Side-chain edits in a minibinder against a Rho termination factor N-terminal domain-containing protein

The target was a Rho termination factor N-terminal domain-containing protein, with the sequence: MIVKVLDIPIRYNHNTYRMGEVFDIEEGHLKDIENLVVPQISEESQEPEVFPLERIEEKTIDKMTVAELKEYAIQHDIDLGEATKKDDILAVIKGVESDE

The starting minibinder had the sequence: SNYGMPRFIYRTRVSGFDVRIYKVGDKYLVTVYDKNGNLVLEILFYKPKVLKSFGYFKGGRRVPIPEYKMKFIDRLLDKIFKVVLEVAKNQ

Predicted structure:
């Protein structure tokens, strides 16, 4: 059964679906989250949504420039300390993400 | 008997976050706090391997996850899910 997420994100199997995203769910699982989703009208599913293009590109921290890594650290509340070189910044970020 | 609501199961750290796991009926409730004690995530496991919902919090309010945090939150969630599955095997 095709449903649309109303508000809070749902993880179904290995996929995360956010507000406004649609996914197919088994009826046995649907009853746990009936108030979190709305059934989707099947006649609108003749054409798939076009948003897959936004998920093709991925950028790993290994491919980021120093400037991008500094902004990434700020956004994730990572203290770079004295690190200025790319390799040093990468080591700090990877250390925080893996354990702390 | 009514022990009140969530029953505490386990507390641990995942990637520097304080993770607290509770049992509520047949479900697991997980609360996740940053190093300053602020709530960041609240997760409800309906079917632990299959179906969960979660809320992201800032300033005590549920807010959408900022786009730049999406990959980090997804990775953090995956680590927490593994911990909860391991805890559930021991129940």

All structures and changes in binding described here were predicted by computation, and none was measured.

The first step was R62→I, in a binder loop where the arginine formed a salt bridge with target D7 and lay against target I8. Predicted binding stayed about where it was. The isoleucine lost the salt bridge and only grazed I8, which suggested that these loop contacts contributed little. The starting design was retained.

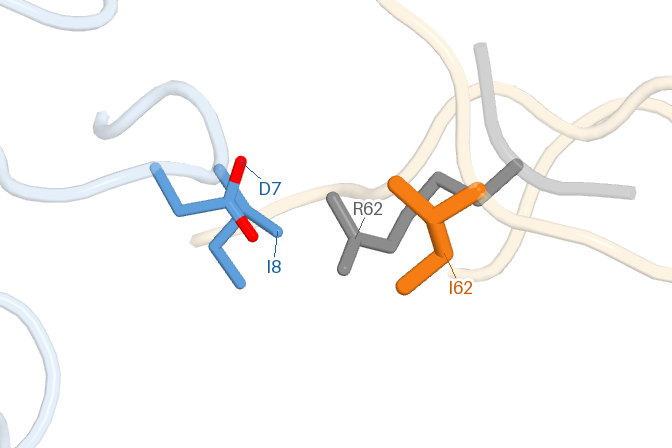
R62→I beside target D7 and I8, with the old side chain in gray, the new one in orange and the target's residues in blue. Throughout, dashed lines are the polar contacts of just the one model drawn; only those that persist from model to model count as bonds in the text.

The second step, S15→N/K79→Y, altered a loop residue and a helix residue of the binder, neither in steady contact with the target. With these edits swapped in, the design was predicted to be a far weaker binder, and they were dropped. The variant could not be placed reliably on the target, and the earlier contacts offered no explanation.

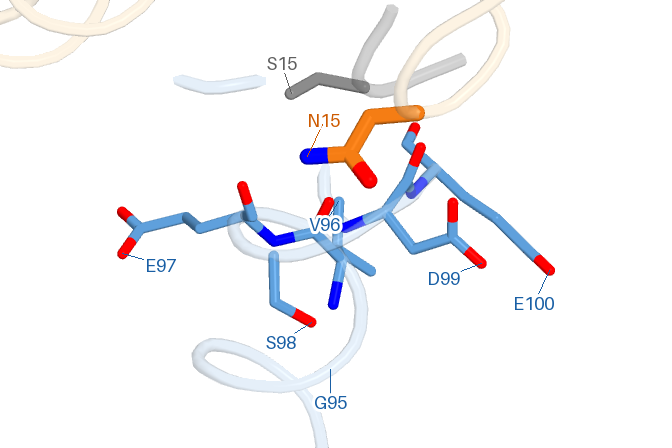
S15→N, with the variant laid onto the earlier design's pose and target residues G95 to E100 drawn.

The third step was K52→Y/F81→Y. K52, in the binder's fifth strand, lay against target R11 and shared a backbone hydrogen bond with it, while F81 met the same arginine from the helix. The pair greatly improved predicted affinity and gave the best design so far. Y52 preserved the lysine's contacts and added a hydrogen bond to R11, and Y81 rested on target H14. The pose shifted, bringing binder F54 and L77 against R11 and taking binder V50 off target Y12. Fuller enclosure of R11 probably helped, since tyrosine offers an arginine both a flat ring and a hydroxyl, but neither edit was tested alone.

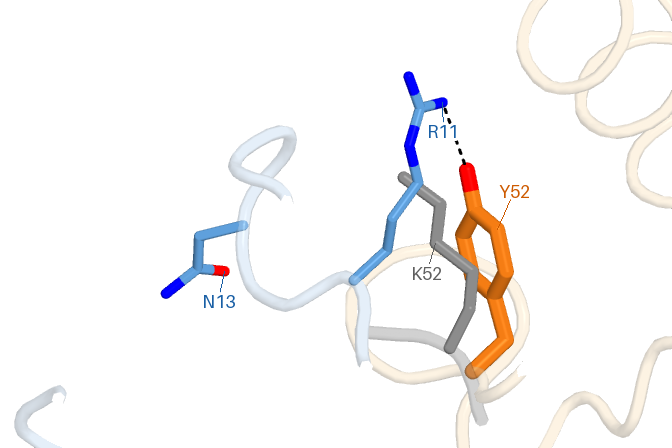
K52→Y with target R11 and N13.

Next came K58→H/D78→Y. Binder K58 had no lasting contact with the target, whereas D78, in the helix, formed a salt bridge with target R11. The computed effect on binding was unfavorable, and the pair was set aside. Neither new residue engaged the target, and in the altered pose binder F54 and L77 also came away from R11. The loss of contacts around this arginine was the likely cause, although an effect of H58 could not be excluded.

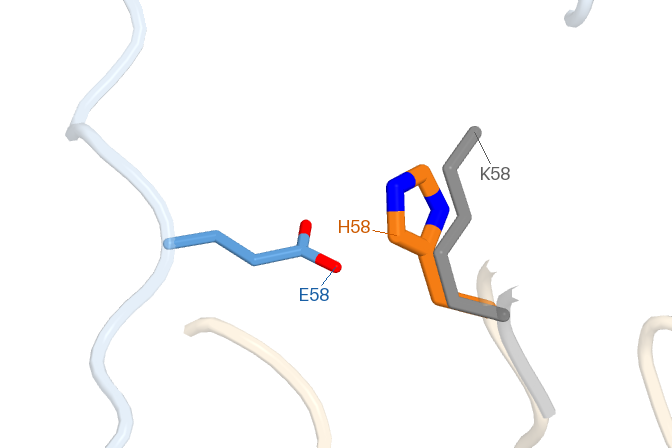
K58→H and target E58, with the old binder laid onto the new pose.

The fifth step, K27→R, changed a residue in the binder's third strand that did not consistently touch the target. The predicted affinity exceeded that of the best design so far, and the edit was carried forward. The arginine kept the positive charge and likewise found no steady partner, so the contacts did not account for the gain.

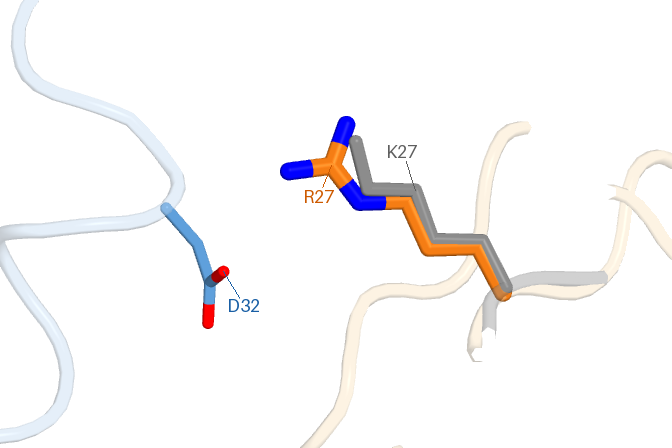
K27→R and target D32, with the old binder laid onto the new pose.

The sixth step, Y81→Q, replaced the helix tyrosine that rested on target H14. The modeled complex suggested tighter binding, and the variant became the best design so far. Q81 only brushed H14, but elsewhere binder K47 gained a salt bridge with target D32 and binder V50 settled against target H29. An aromatic ring was evidently dispensable at position 81, and the more flexible glutamine may have let the binder's strands sit better on the target.

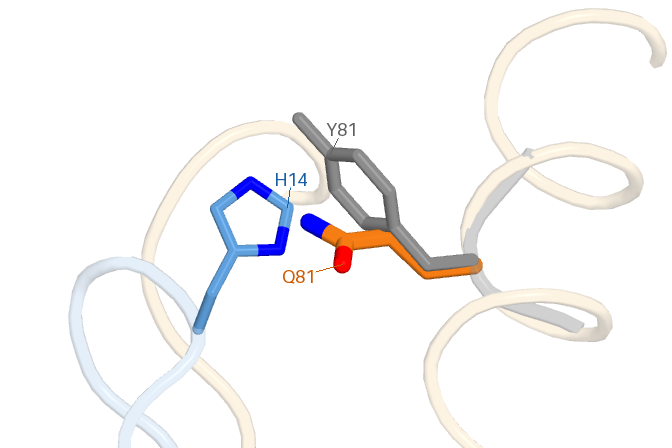
Y81→Q and target H14, with the old binder laid onto the new pose.

The seventh step was K47→E/F54→M. Binder K47 lay against target H29 and paired with D32, while binder F54 shared a backbone hydrogen bond with target P9 and covered P9, R11 and T16. Predicted binding fell sharply, and the edits were discarded. No dependable bound arrangement emerged. Glutamate would have faced the like charge of D32, and methionine lacks the broad ring of phenylalanine, so either edit or both could have been responsible.

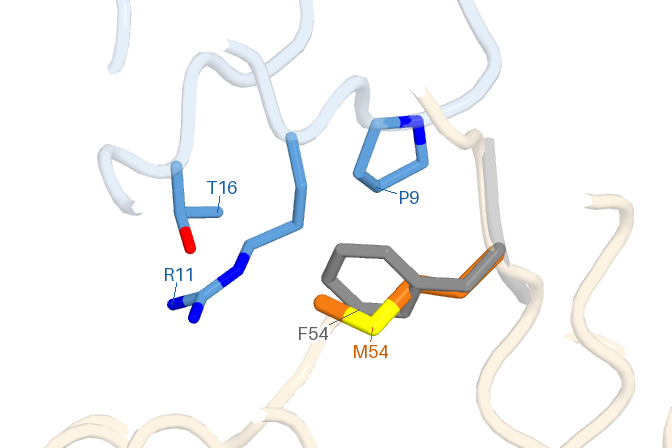
F54→M with target P9, R11 and T16, the variant laid onto the earlier design's pose.

The eighth step, K49→S/P64→I, concerned two loop residues of the binder. K49 lightly touched target H14, and P64 had no regular partner. With the pair in place, the design was expected to bind much like the best design so far, which was retained. S49 still skimmed H14 and I64 made no steady contact, although the pose moved and binder V50 met target Y12. Both positions appeared peripheral to the interface.

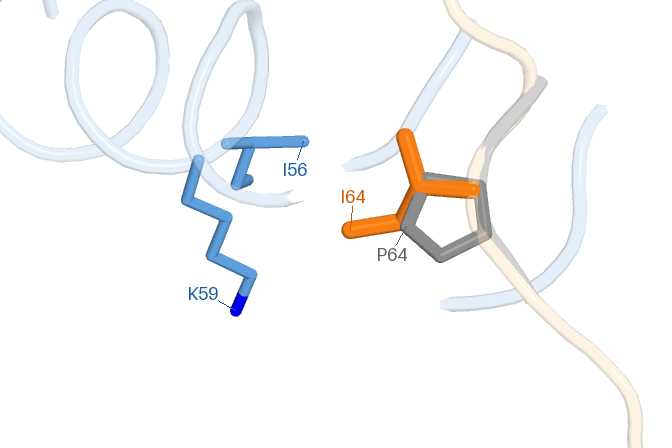
P64→I with target I56 and K59, the old binder laid onto the new pose.

The ninth step was L51→Y/L77→M. L51, in the binder's fifth strand, sat among target Y12, H29 and I33, and L77 leaned on target R11 from the helix. The edits greatly weakened predicted affinity and were not kept. M77 stayed against R11, while Y51 kept Y12 and H29 but exchanged I33 for packing and a hydrogen bond with target D32. In the shifted pose, the salt bridge to D32 passed from binder K47 to binder R27, and binder V50 reached Y12. Tyrosine may have been too large and polar for this partly hydrophobic patch, though its effect was not separated from that of methionine.

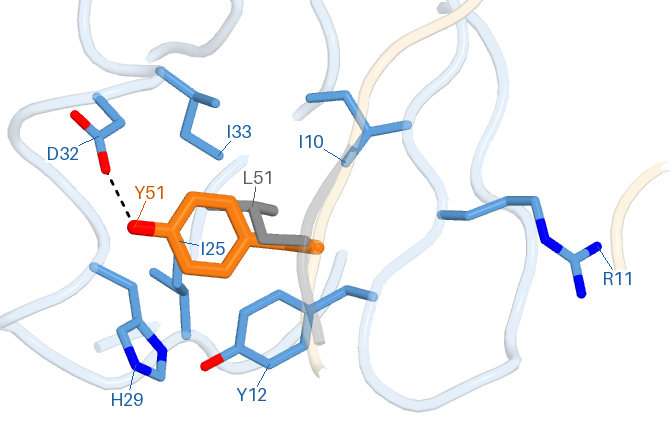
L51→Y among target residues including Y12, H29, D32 and I33.

In the tenth step, I65→Q replaced a binder loop residue that only just reached target R18. The predicted effect on binding was neutral, and the edit was not adopted. Q65 did form a hydrogen bond with R18, but such a bond from a loop may do little more than replace one made with water.

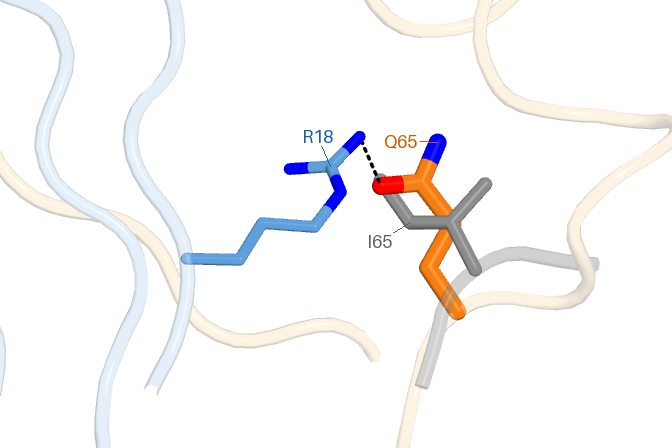
I65→Q with target R18.

The eleventh step was L51→I/D74→E. Binder L51 contacted target Y12, H29 and I33, and D74, in the binder's helix, made a salt bridge with target R11 and a hydrogen bond with T16. The computed affinity roughly equaled that of the best design so far, which stayed unchanged. I51 touched target I10 in place of H29, E74 kept both polar interactions while also lying along R11, and binder V50 gained contact with Y12. The pair was probably tolerated because each edit preserved the chemical character of its position.

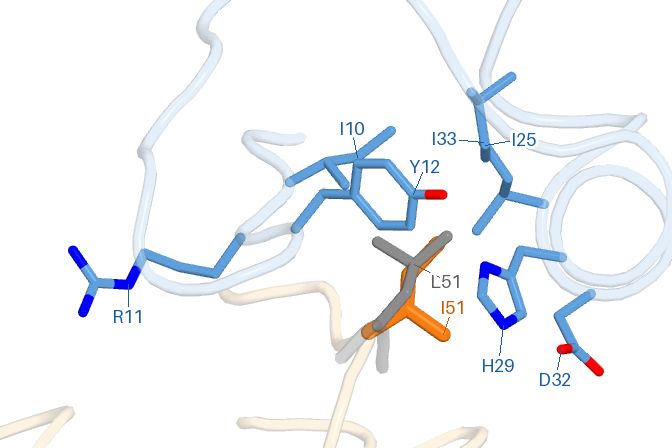
L51→I among target residues including I10, Y12, H29 and I33.

The twelfth step, Y46→I, removed a ring in the binder's fourth strand that lay across D32 and I33 in a helical part of the target. The modeled complex indicated looser binding, so the tyrosine was kept. I46 touched D32 but no longer I33, suggesting that the shorter, branched side chain could not reach the hydrophobic surface covered by the ring.

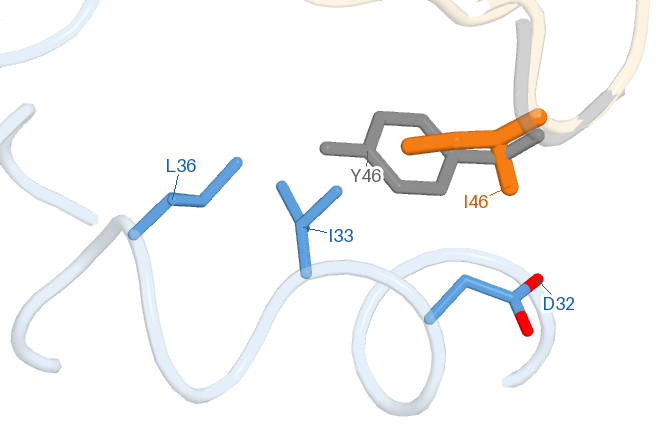
Y46→I with target D32, I33 and L36.

The thirteenth step was I65→V/D78→R. Binder I65 grazed target R18, while binder D78 held its salt bridge with target R11 and a hydrogen bond with H14. Predicted binding went down, and the pair was rejected. V65 remained in marginal contact with R18, but R78 lost both interactions and put a positive charge near R11. Both variants lacking D78 had thus fared worse, which pointed to the value of its negative charge, although each carried a second edit.

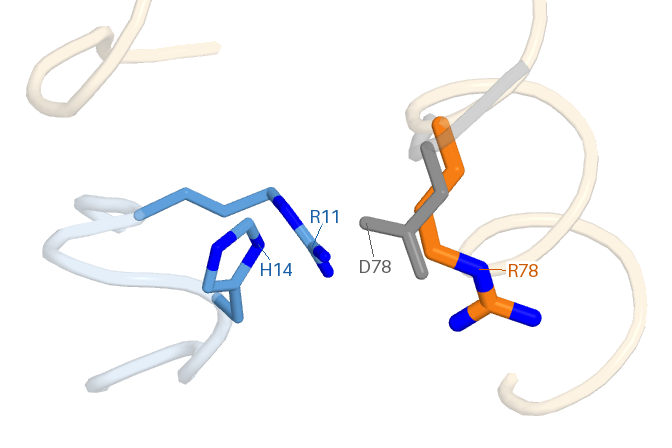
D78→R with target R11 and H14.

The fourteenth step was G55→K/D74→N. G55, in the binder's fifth strand, had no stable target contact, and binder D74 paired with target R11 and hydrogen-bonded to T16. With these edits the design was predicted to be a stronger binder, and it became the best design so far. The pose shifted, and both K55 and binder R62 came to lie against target I8. N74 gave up the salt bridge but formed hydrogen bonds with R11 and T16. The gain could have come from the added packing, from a strand steadied by replacing glycine, or from an amide that is easier to bury than a charge; the edits were not tested separately.

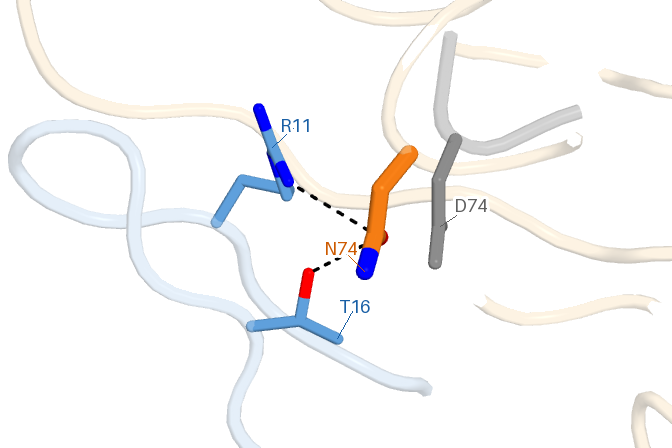
D74→N with target R11 and T16.

The fifteenth step, P64→Q/M70→W, changed a binder loop proline without a steady partner and a helix methionine that rested on target T16 and R18. It left predicted affinity essentially as it was and was not carried forward. Q64 hydrogen-bonded to target D7, and W70 extended the methionine's contacts to target P9. Binder N74 gained a backbone hydrogen bond with target R11, while binder V50 lost its packing against target N13. The additions may have been offset by that loss or by the cost of accommodating a bulky ring.

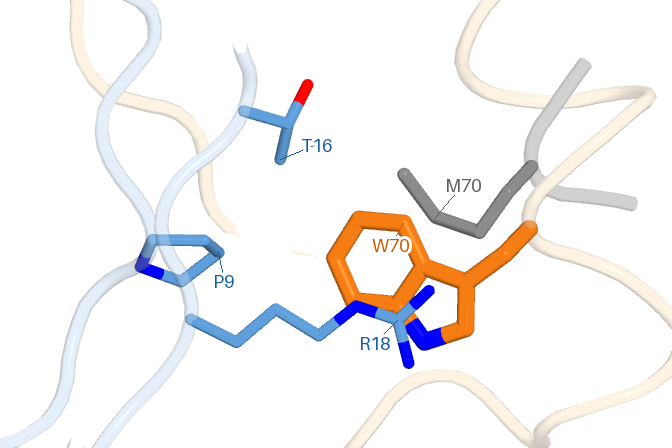
M70→W with target P9, T16 and R18.

The sixteenth step, Y52→E, replaced the binder tyrosine that lay against target R11 and hydrogen-bonded to it. The computed effect on binding was strongly unfavorable, and the tyrosine was retained. The variant had no reliably modeled position on the target. Although glutamate can pair with arginine, charge was apparently no substitute for packing here, which both the tyrosine ring and the long chain of the original lysine had supplied.

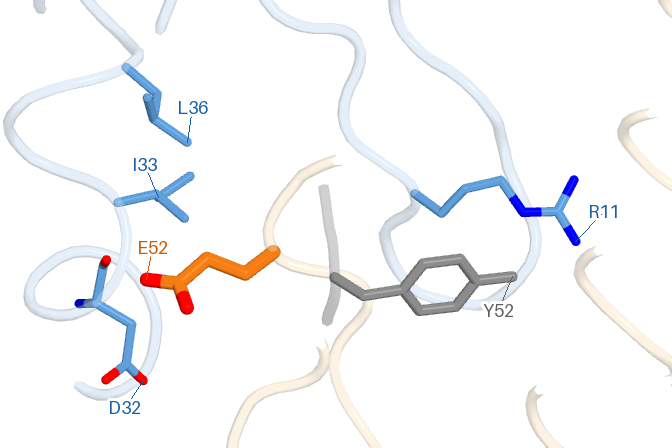
Y52→E with target R11, D32, I33 and L36, the variant laid onto the earlier design's pose.

The best design overall was that of the fourteenth step, which differed from the start by K27→R/K52→Y/G55→K/D74→N/F81→Q. It was predicted to bind far better than the starting design, and its interface was modeled with confidence. Its sequence was: SNYGMPRFIYRTRVSGFDVRIYKVGDRYLVTVYDKNGNLVLEILFYKPKVLYSFKYFKGGRRVPIPEYKMKFINRLLDKIQKVVLEVAKNQ

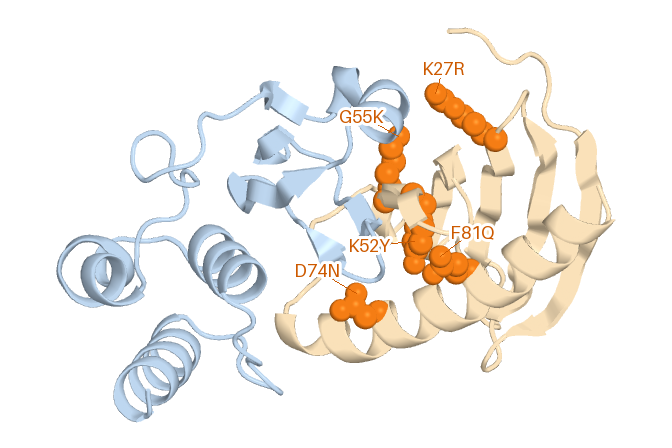
The whole final complex, with the target in pale blue, the binder in pale orange and the side chains that differ from the start as orange spheres.

Taken together, the predictions favored a binder whose fifth strand paired backbone to backbone with the target, through binder V50, Y52 and F54 opposite target N13, R11 and P9. Target R11 was the center of this interface. The preferred design surrounded it with aromatic rings at binder positions 52 and 54, leucine at 77, a hydrogen-bonding side chain at 74 that did not need a charge, and aspartate at 78. At a second patch, formed by target Y12, H29, D32 and I33, the predictions favored tyrosine at binder position 46, a positive charge at 47 and a medium-sized aliphatic residue at 51. Lysine at binder position 55 extended the interface to target I8, while arginine at 27 and glutamine at 81 improved predicted binding with little or no direct contact.

The predictions argued against glutamate at binder position 52 and isoleucine at 46. Less certainly, because the edits came in pairs, they also argued against losing the acid at 78, placing tyrosine at 51, and introducing K47→E/F54→M or S15→N/K79→Y. Extra hydrogen bonds from the binder's loops to target D7 or R18 brought no predicted benefit, so the models gave priority to a close fit around target R11 and to keeping target I33 covered.